# Designing a minibinder against a plant ADF-H domain-containing protein

The surface covered by the binder consisted mainly of β-strands, whose hydrophobic side chains formed a broad patch bordered by charged residues. It belonged to an ADF-H domain-containing protein from vascular plants (Tracheophyta).

Target sequence, possibly a single domain: APKARFVARRSESTSVQQLARPLAEYMGLPASQYSVLDAERIERVDESTFRCYVYRFRFFALEVCPVLLVRVDEEPNGCCIRLLSCKLEGSPLVEAQNDKFSASMVNRVFCNSSSEGSTLQQLTSDATIEVIQSLALSWLHL

Starting minibinder, 79 residues: MAKKIIIDWKDFEDLLKIAKKNNPKEYKKFEKEIKKIQKEIKESNEDIEIEMVHKGGGGNVDELMLILFLALYFIFYSS

The binder's second strand paired with the target backbone from Lys3 to Val7, its third helix lay across the hydrophobic patch, and its first helix reached target Tyr55 and Phe57. All structures and effects on binding were computational predictions rather than measurements. Each trial introduced mutations into the parent sequence, the best design up to that point.

## The first helix and the paired strand

The first trial combined Phe12Pro/Lys20Arg in the first helix, where Phe12 had no persistent target contact and Lys20 rested against target Tyr55. The pair was predicted to be beneficial and was carried forward. Arg20 stayed against Tyr55, while binder Met52 gained contact with target Ala8, and binder Glu63 with target Arg10. Arginine may suit an aromatic neighbour, but neither mutation was tested alone.

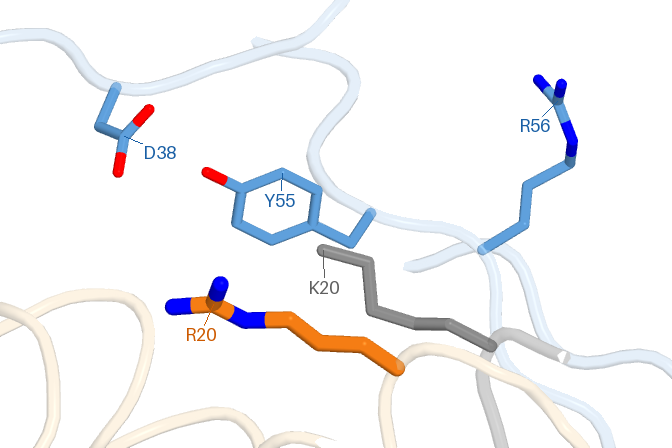
Lys20Arg, with the old side chain in gray, the new one in orange, and target Asp38, Tyr55 and Arg56 in blue. Dashes in these pictures mark polar contacts in a single prediction; some don't hold up in repeat predictions, and the text doesn't count them.

Glu49Gln/Ile50Met altered the paired strand. Glu49 had formed a salt bridge with target Arg5, while Ile50 touched target Phe6 and shared backbone hydrogen bonds with Arg5 and Val7. The mutations were predicted to be severely harmful. No reliable binding arrangement emerged, although losing both a charge pair and a strand-favoring, β-branched residue could have weakened the pairing.

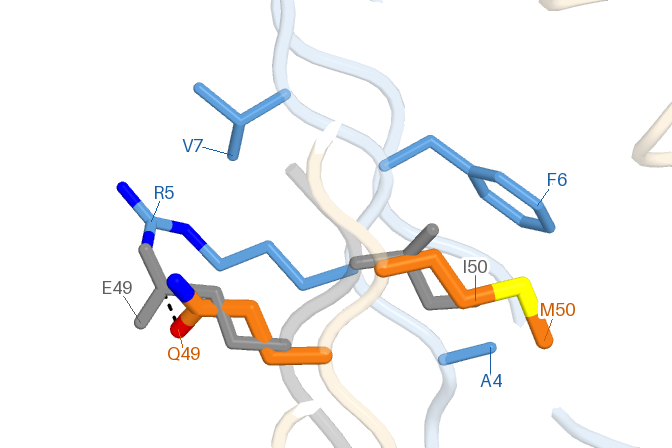
Glu49Gln/Ile50Met beside target Ala4, Arg5, Phe6 and Val7.

## The third helix and the flanking loops

Asn22Asp/Phe69Glu replaced a loop residue touching target Arg58 and a third-helix ring lying against target Phe57 and Phe59. This was predicted to diminish binding. Asp22 made no lasting contact, and Glu69 retained only Phe57. A carboxylate probably fitted poorly among aromatic rings, though the loop mutation may also have contributed.

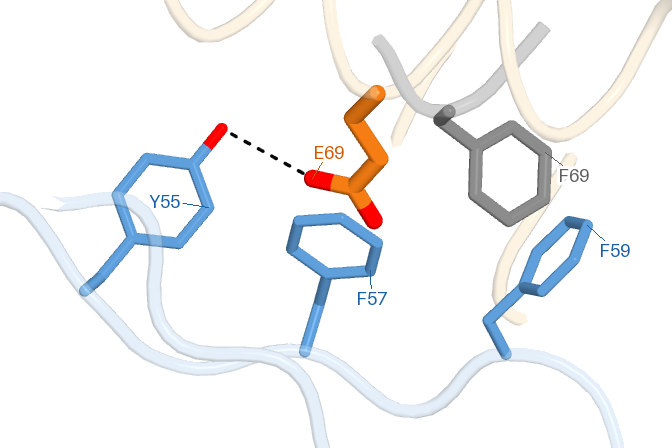
Phe69Glu with target Tyr55, Phe57 and Phe59.

In Glu51Gln/Ala71Ser, the original strand glutamate only grazed target Val7 and Arg9, whereas the helical alanine touched target Phe6 and hydrogen-bonded through its backbone to Gln133. The combination was predicted to be neutral and was not retained. Gln51 remained marginal, and Ser71 bonded to Gln133 but lost Phe6. New hydrogen bonds from binder Asn60 to target Asn107 and Ser125 may have offset that loss.

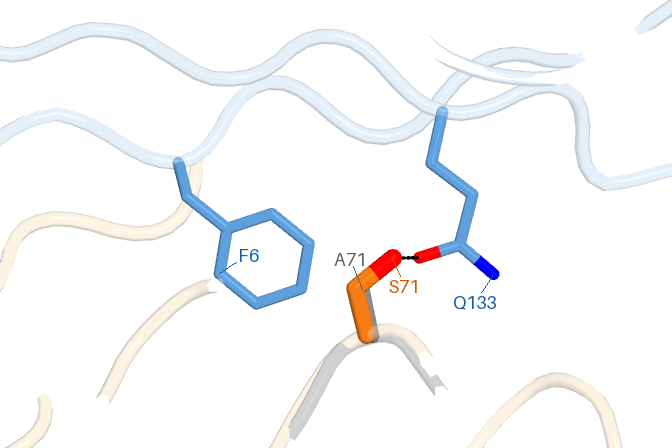
Ala71Ser near target Phe6 and Gln133.

Both Ile67Val/Phe76Tyr mutations lay in the third helix. Ile67 had contacted target Phe6 and Val131, and Phe76 sat among target Phe59, Leu62, Leu93 and Gln97. Together they were predicted to be deleterious. Val67 kept its partners and added Ile129, but Tyr76 touched only Phe59 and Phe60. Its hydroxyl may have been unwelcome in the largely nonpolar pocket, although this effect was not isolated.

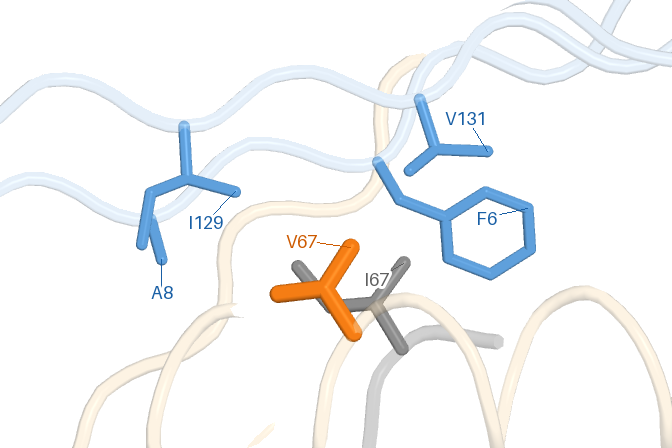
Ile67Val among target Phe6, Ala8, Ile129 and Val131.

Asn22Asp/Asp47Trp changed loop residues that had respectively touched target Arg58 and hydrogen-bonded to the backbone of target Lys3. The predicted effect was harmful. Trp47 preserved the bond and leaned on Lys3 and Arg5, whereas Asp22 again lost Arg58. The recurrence cast suspicion on Asp22, despite its complementary charge, without proving it responsible.

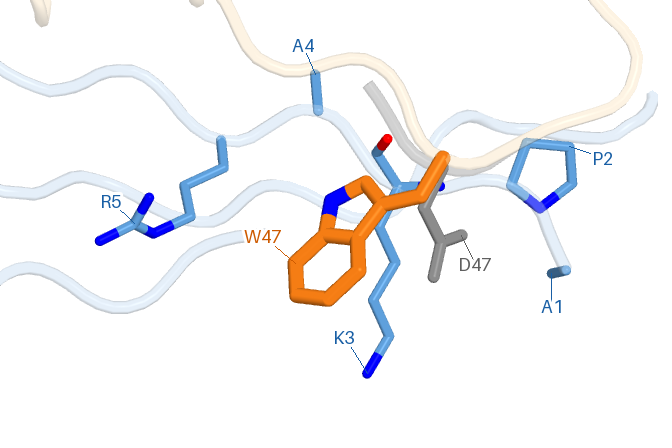
Asp47Trp alongside target residues Ala1 to Arg5.

Next came Ala19Met/Phe69Tyr. In the parent sequence, first-helix Ala19 only brushed target Phe57 and Arg58, while Phe69 contacted Phe57 and Phe59. The pair was predicted to boost binding greatly and entered the parent sequence. Met19 settled against Phe57, Tyr69 kept its aromatic partners, and binder Leu70 gained contact with target Phe6. The longer methionine plausibly filled space beside Phe57, but either mutation could have supplied the benefit.

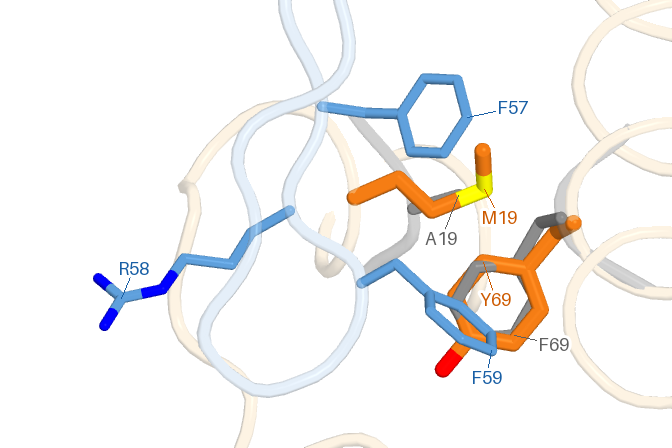
Ala19Met/Phe69Tyr around target Phe57, Arg58 and Phe59.

## Around target Ala8 and Arg10

Met52Ile changed a strand residue that touched target Ala8 and paired with the backbone of Val7. This single mutation was predicted to be strongly deleterious. Ile52 maintained the pairing but lost Ala8, and binder Val61 lost target Leu68. The shorter, branched side chain probably lacked methionine's reach.

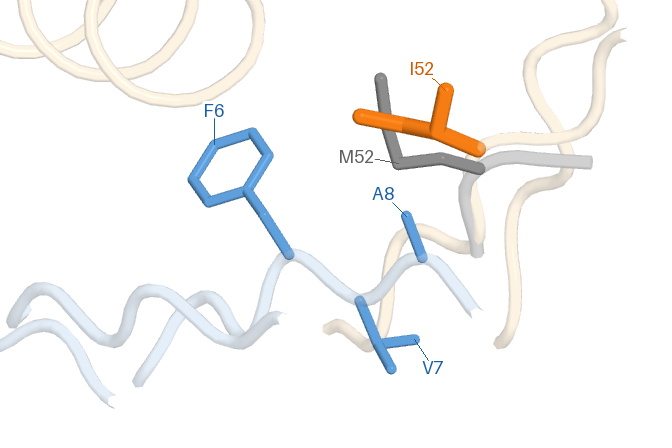
Met52Ile opposite target Phe6, Val7 and Ala8.

Gly59Asn added a side chain to a loop position in faint contact with target Arg10. It was predicted to be harmless, and the parent sequence stayed unchanged. Asn59 only skimmed target Arg10 and Asp38, suggesting that there was room here but little to gain.

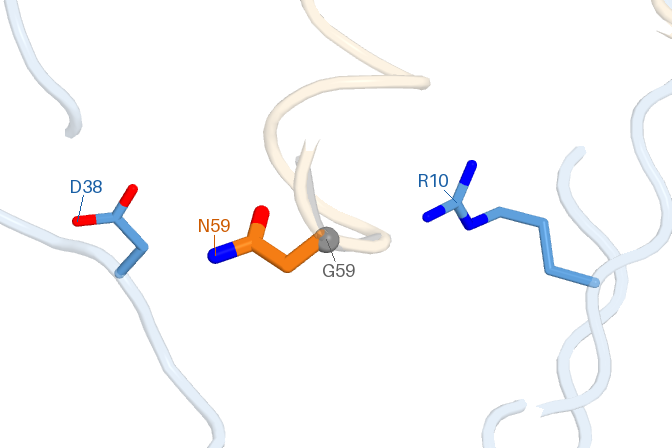
Gly59Asn near target Arg10 and Asp38.

Glu63Pro/Tyr69Phe affected the third helix. Glu63 had formed a salt bridge with target Arg10 and also touched Ala8 and Ile129, while Tyr69 lay against target Phe57 and Phe59. Binding was predicted to diminish sharply, and the binder could not be placed with confidence. Because earlier designs had accommodated Phe69, proline was the likelier cause, removing the charge and possibly distorting the helix.

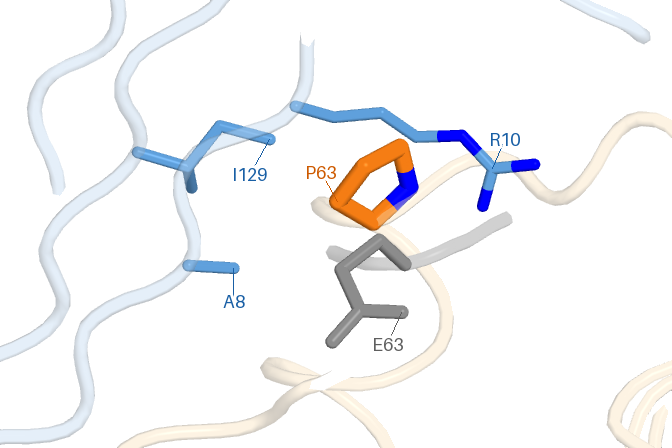
Glu63Pro with target Ala8, Arg10 and Ile129.

## The aromatic patch and the interface margins

Tyr77Phe removed the hydroxyl from a ring at the end of the third helix that touched target Phe60. The mutation was predicted to be helpful and was carried forward. Phe77 contacted Phe59 as well as Phe60, so the less polar ring probably nestled better against these aromatic residues.

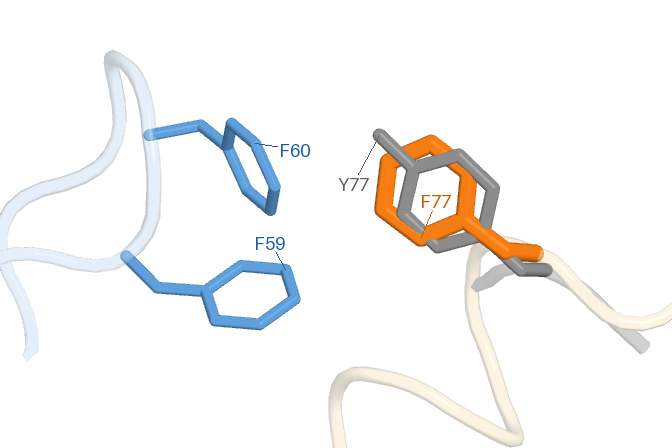
Tyr77Phe beside target Phe59 and Phe60.

Glu46Ile/Glu63Tyr replaced a loop glutamate in slight contact with target Pro2 and Leu135, together with the salt-bridge partner of target Arg10. The pair was predicted to be very harmful. Ile46 stayed peripheral, while Tyr63 touched Arg10 without a salt bridge and lost Ala8 and Ile129. Those losses offered the more plausible explanation.

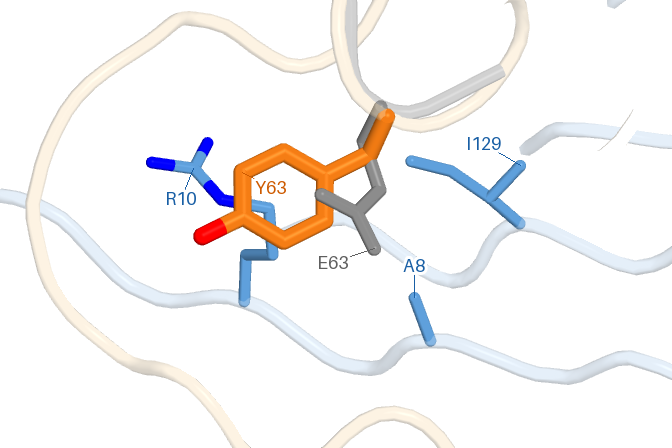
Glu63Tyr facing target Ala8, Arg10 and Ile129.

Ile48Leu/Tyr69Arg altered a strand residue whose backbone bonded to target Lys3 and Arg5, and the ring against target Phe57 and Phe59. It was predicted to be highly deleterious. No dependable complex was obtained, leaving the new contacts unknown. A charge in the aromatic patch, leucine's weaker preference for strands, or both could have been responsible.

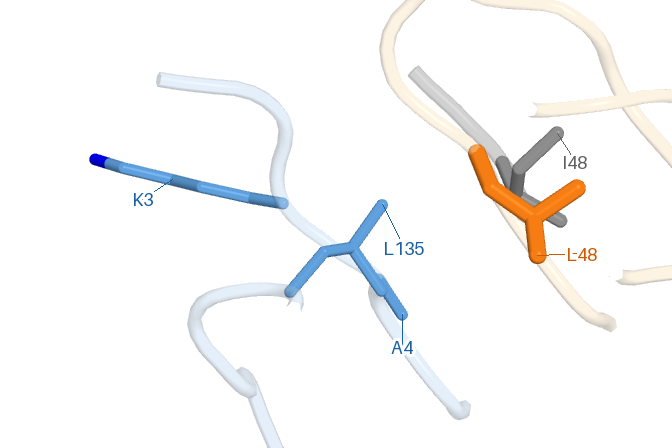
Ile48Leu with target Lys3, Ala4 and Leu135.

## Target Tyr55 and the start of the third helix

Arg20Lys/Asp62Phe changed neighbours of target Tyr55. Arg20 had rested against it, and third-helix Asp62 had hydrogen-bonded to it while lying near the like charge of target Asp38. The mutations were predicted to diminish binding. Lys20 merely grazed target Arg58, and Phe62 found no stable partner. Losing these Tyr55 interactions apparently outweighed any relief of charge repulsion.

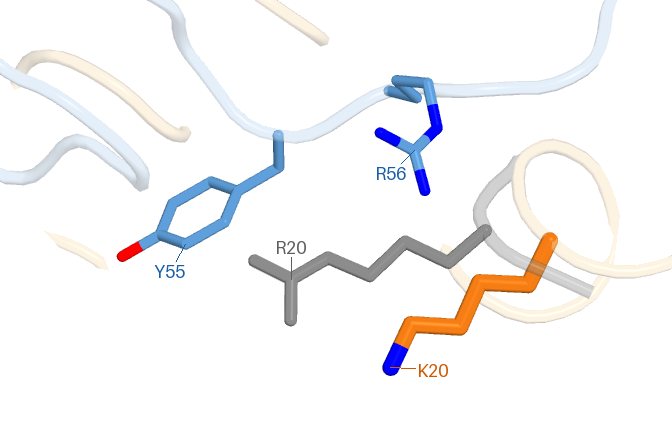
Arg20Lys near target Tyr55 and Arg56.

Met65Tyr placed a ring where a helical methionine had fitted among target Val54, Tyr55, Phe57 and Pro66. A strongly harmful effect was predicted. Tyr65 retained these neighbours and added a hydrogen bond to the Tyr55 backbone, but binder Asp62 lost its bond to Tyr55, and binder Glu63 its close packing with target Arg10. The bulkier ring may have displaced the surrounding helix.

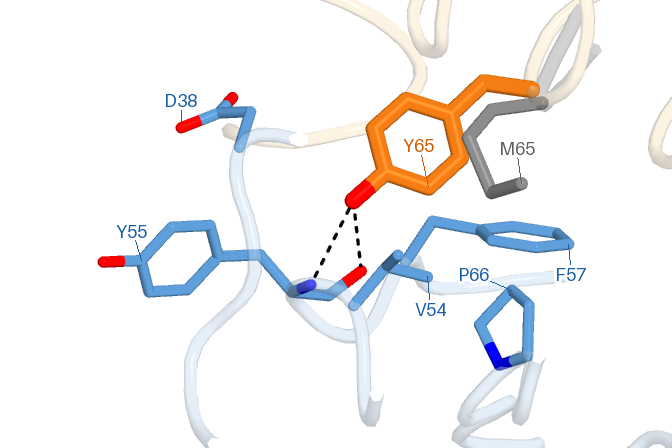
Met65Tyr among target Asp38, Val54, Tyr55, Phe57 and Pro66.

Glu63Asp/Ser78Gly shortened the glutamate contacting target Ala8, Arg10 and Ile129, and removed a loop side chain at a position lightly touching target Ala136 and Ser138. The combination was predicted to be severely deleterious. Asp63 kept Ala8 and the salt bridge but lost packing against Arg10 and Ile129, while binder Gly58 and Asn60 lost their hydrogen bonds to Arg10. Gly78 gained a backbone bond to target Trp139. Length as well as charge probably mattered at position 63, although a cost from glycine could not be excluded.

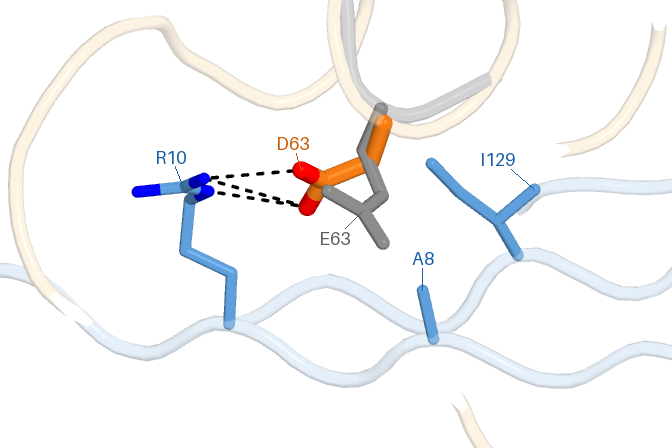
Glu63Asp beside target Ala8, Arg10 and Ile129.

## The interface as a whole

The best design arose in the Tyr77Phe trial and carried Phe12Pro/Ala19Met/Lys20Arg/Phe69Tyr/Tyr77Phe. Its interface was modelled with confidence, and the mutations together were predicted to boost binding greatly over the start.

Final sequence: MAKKIIIDWKDPEDLLKIMRKNNPKEYKKFEKEIKKIQKEIKESNEDIEIEMVHKGGGGNVDELMLILYLALYFIFFSS

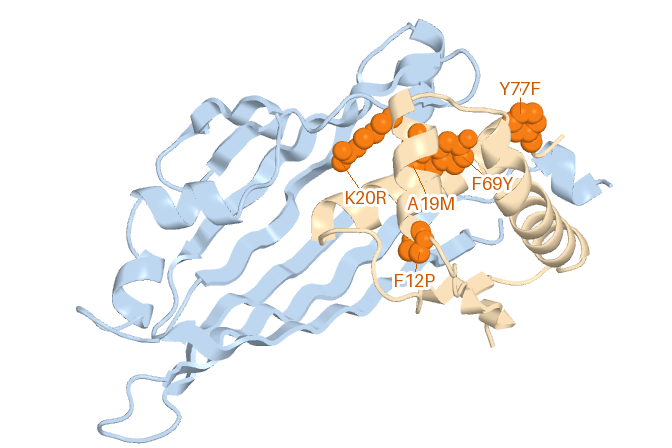
The final complex, with the target in pale blue, the binder in pale orange, and side chains differing from the start as orange spheres.

The predictions favored a binder that paired a strand with target Lys3 to Val7 and laid a hydrophobic helix across the adjoining surface. In the binder's strand, they favored Ile48, Glu49 opposite target Arg5, Ile50 and, most clearly, a long, flexible Met52 reaching target Ala8. Around target Phe57, Phe59 and Phe60, they favored methionine at binder position 19, an aromatic ring at 69, and phenylalanine at 76 and 77. Near target Tyr55, the preferred binder residues were Arg20, a hydrogen-bonding Asp62 and a pliable Met65, while binder Glu63 supplied both charge and reach toward target Arg10.

The predictions argued against branching at binder position 52, a bulky ring at 65, either charge at 69, aspartate at 22, and every tested replacement of Glu63. Of these preferences, only those at 52, 65 and 77 rested on single mutations, and the rest were inferred from pairs.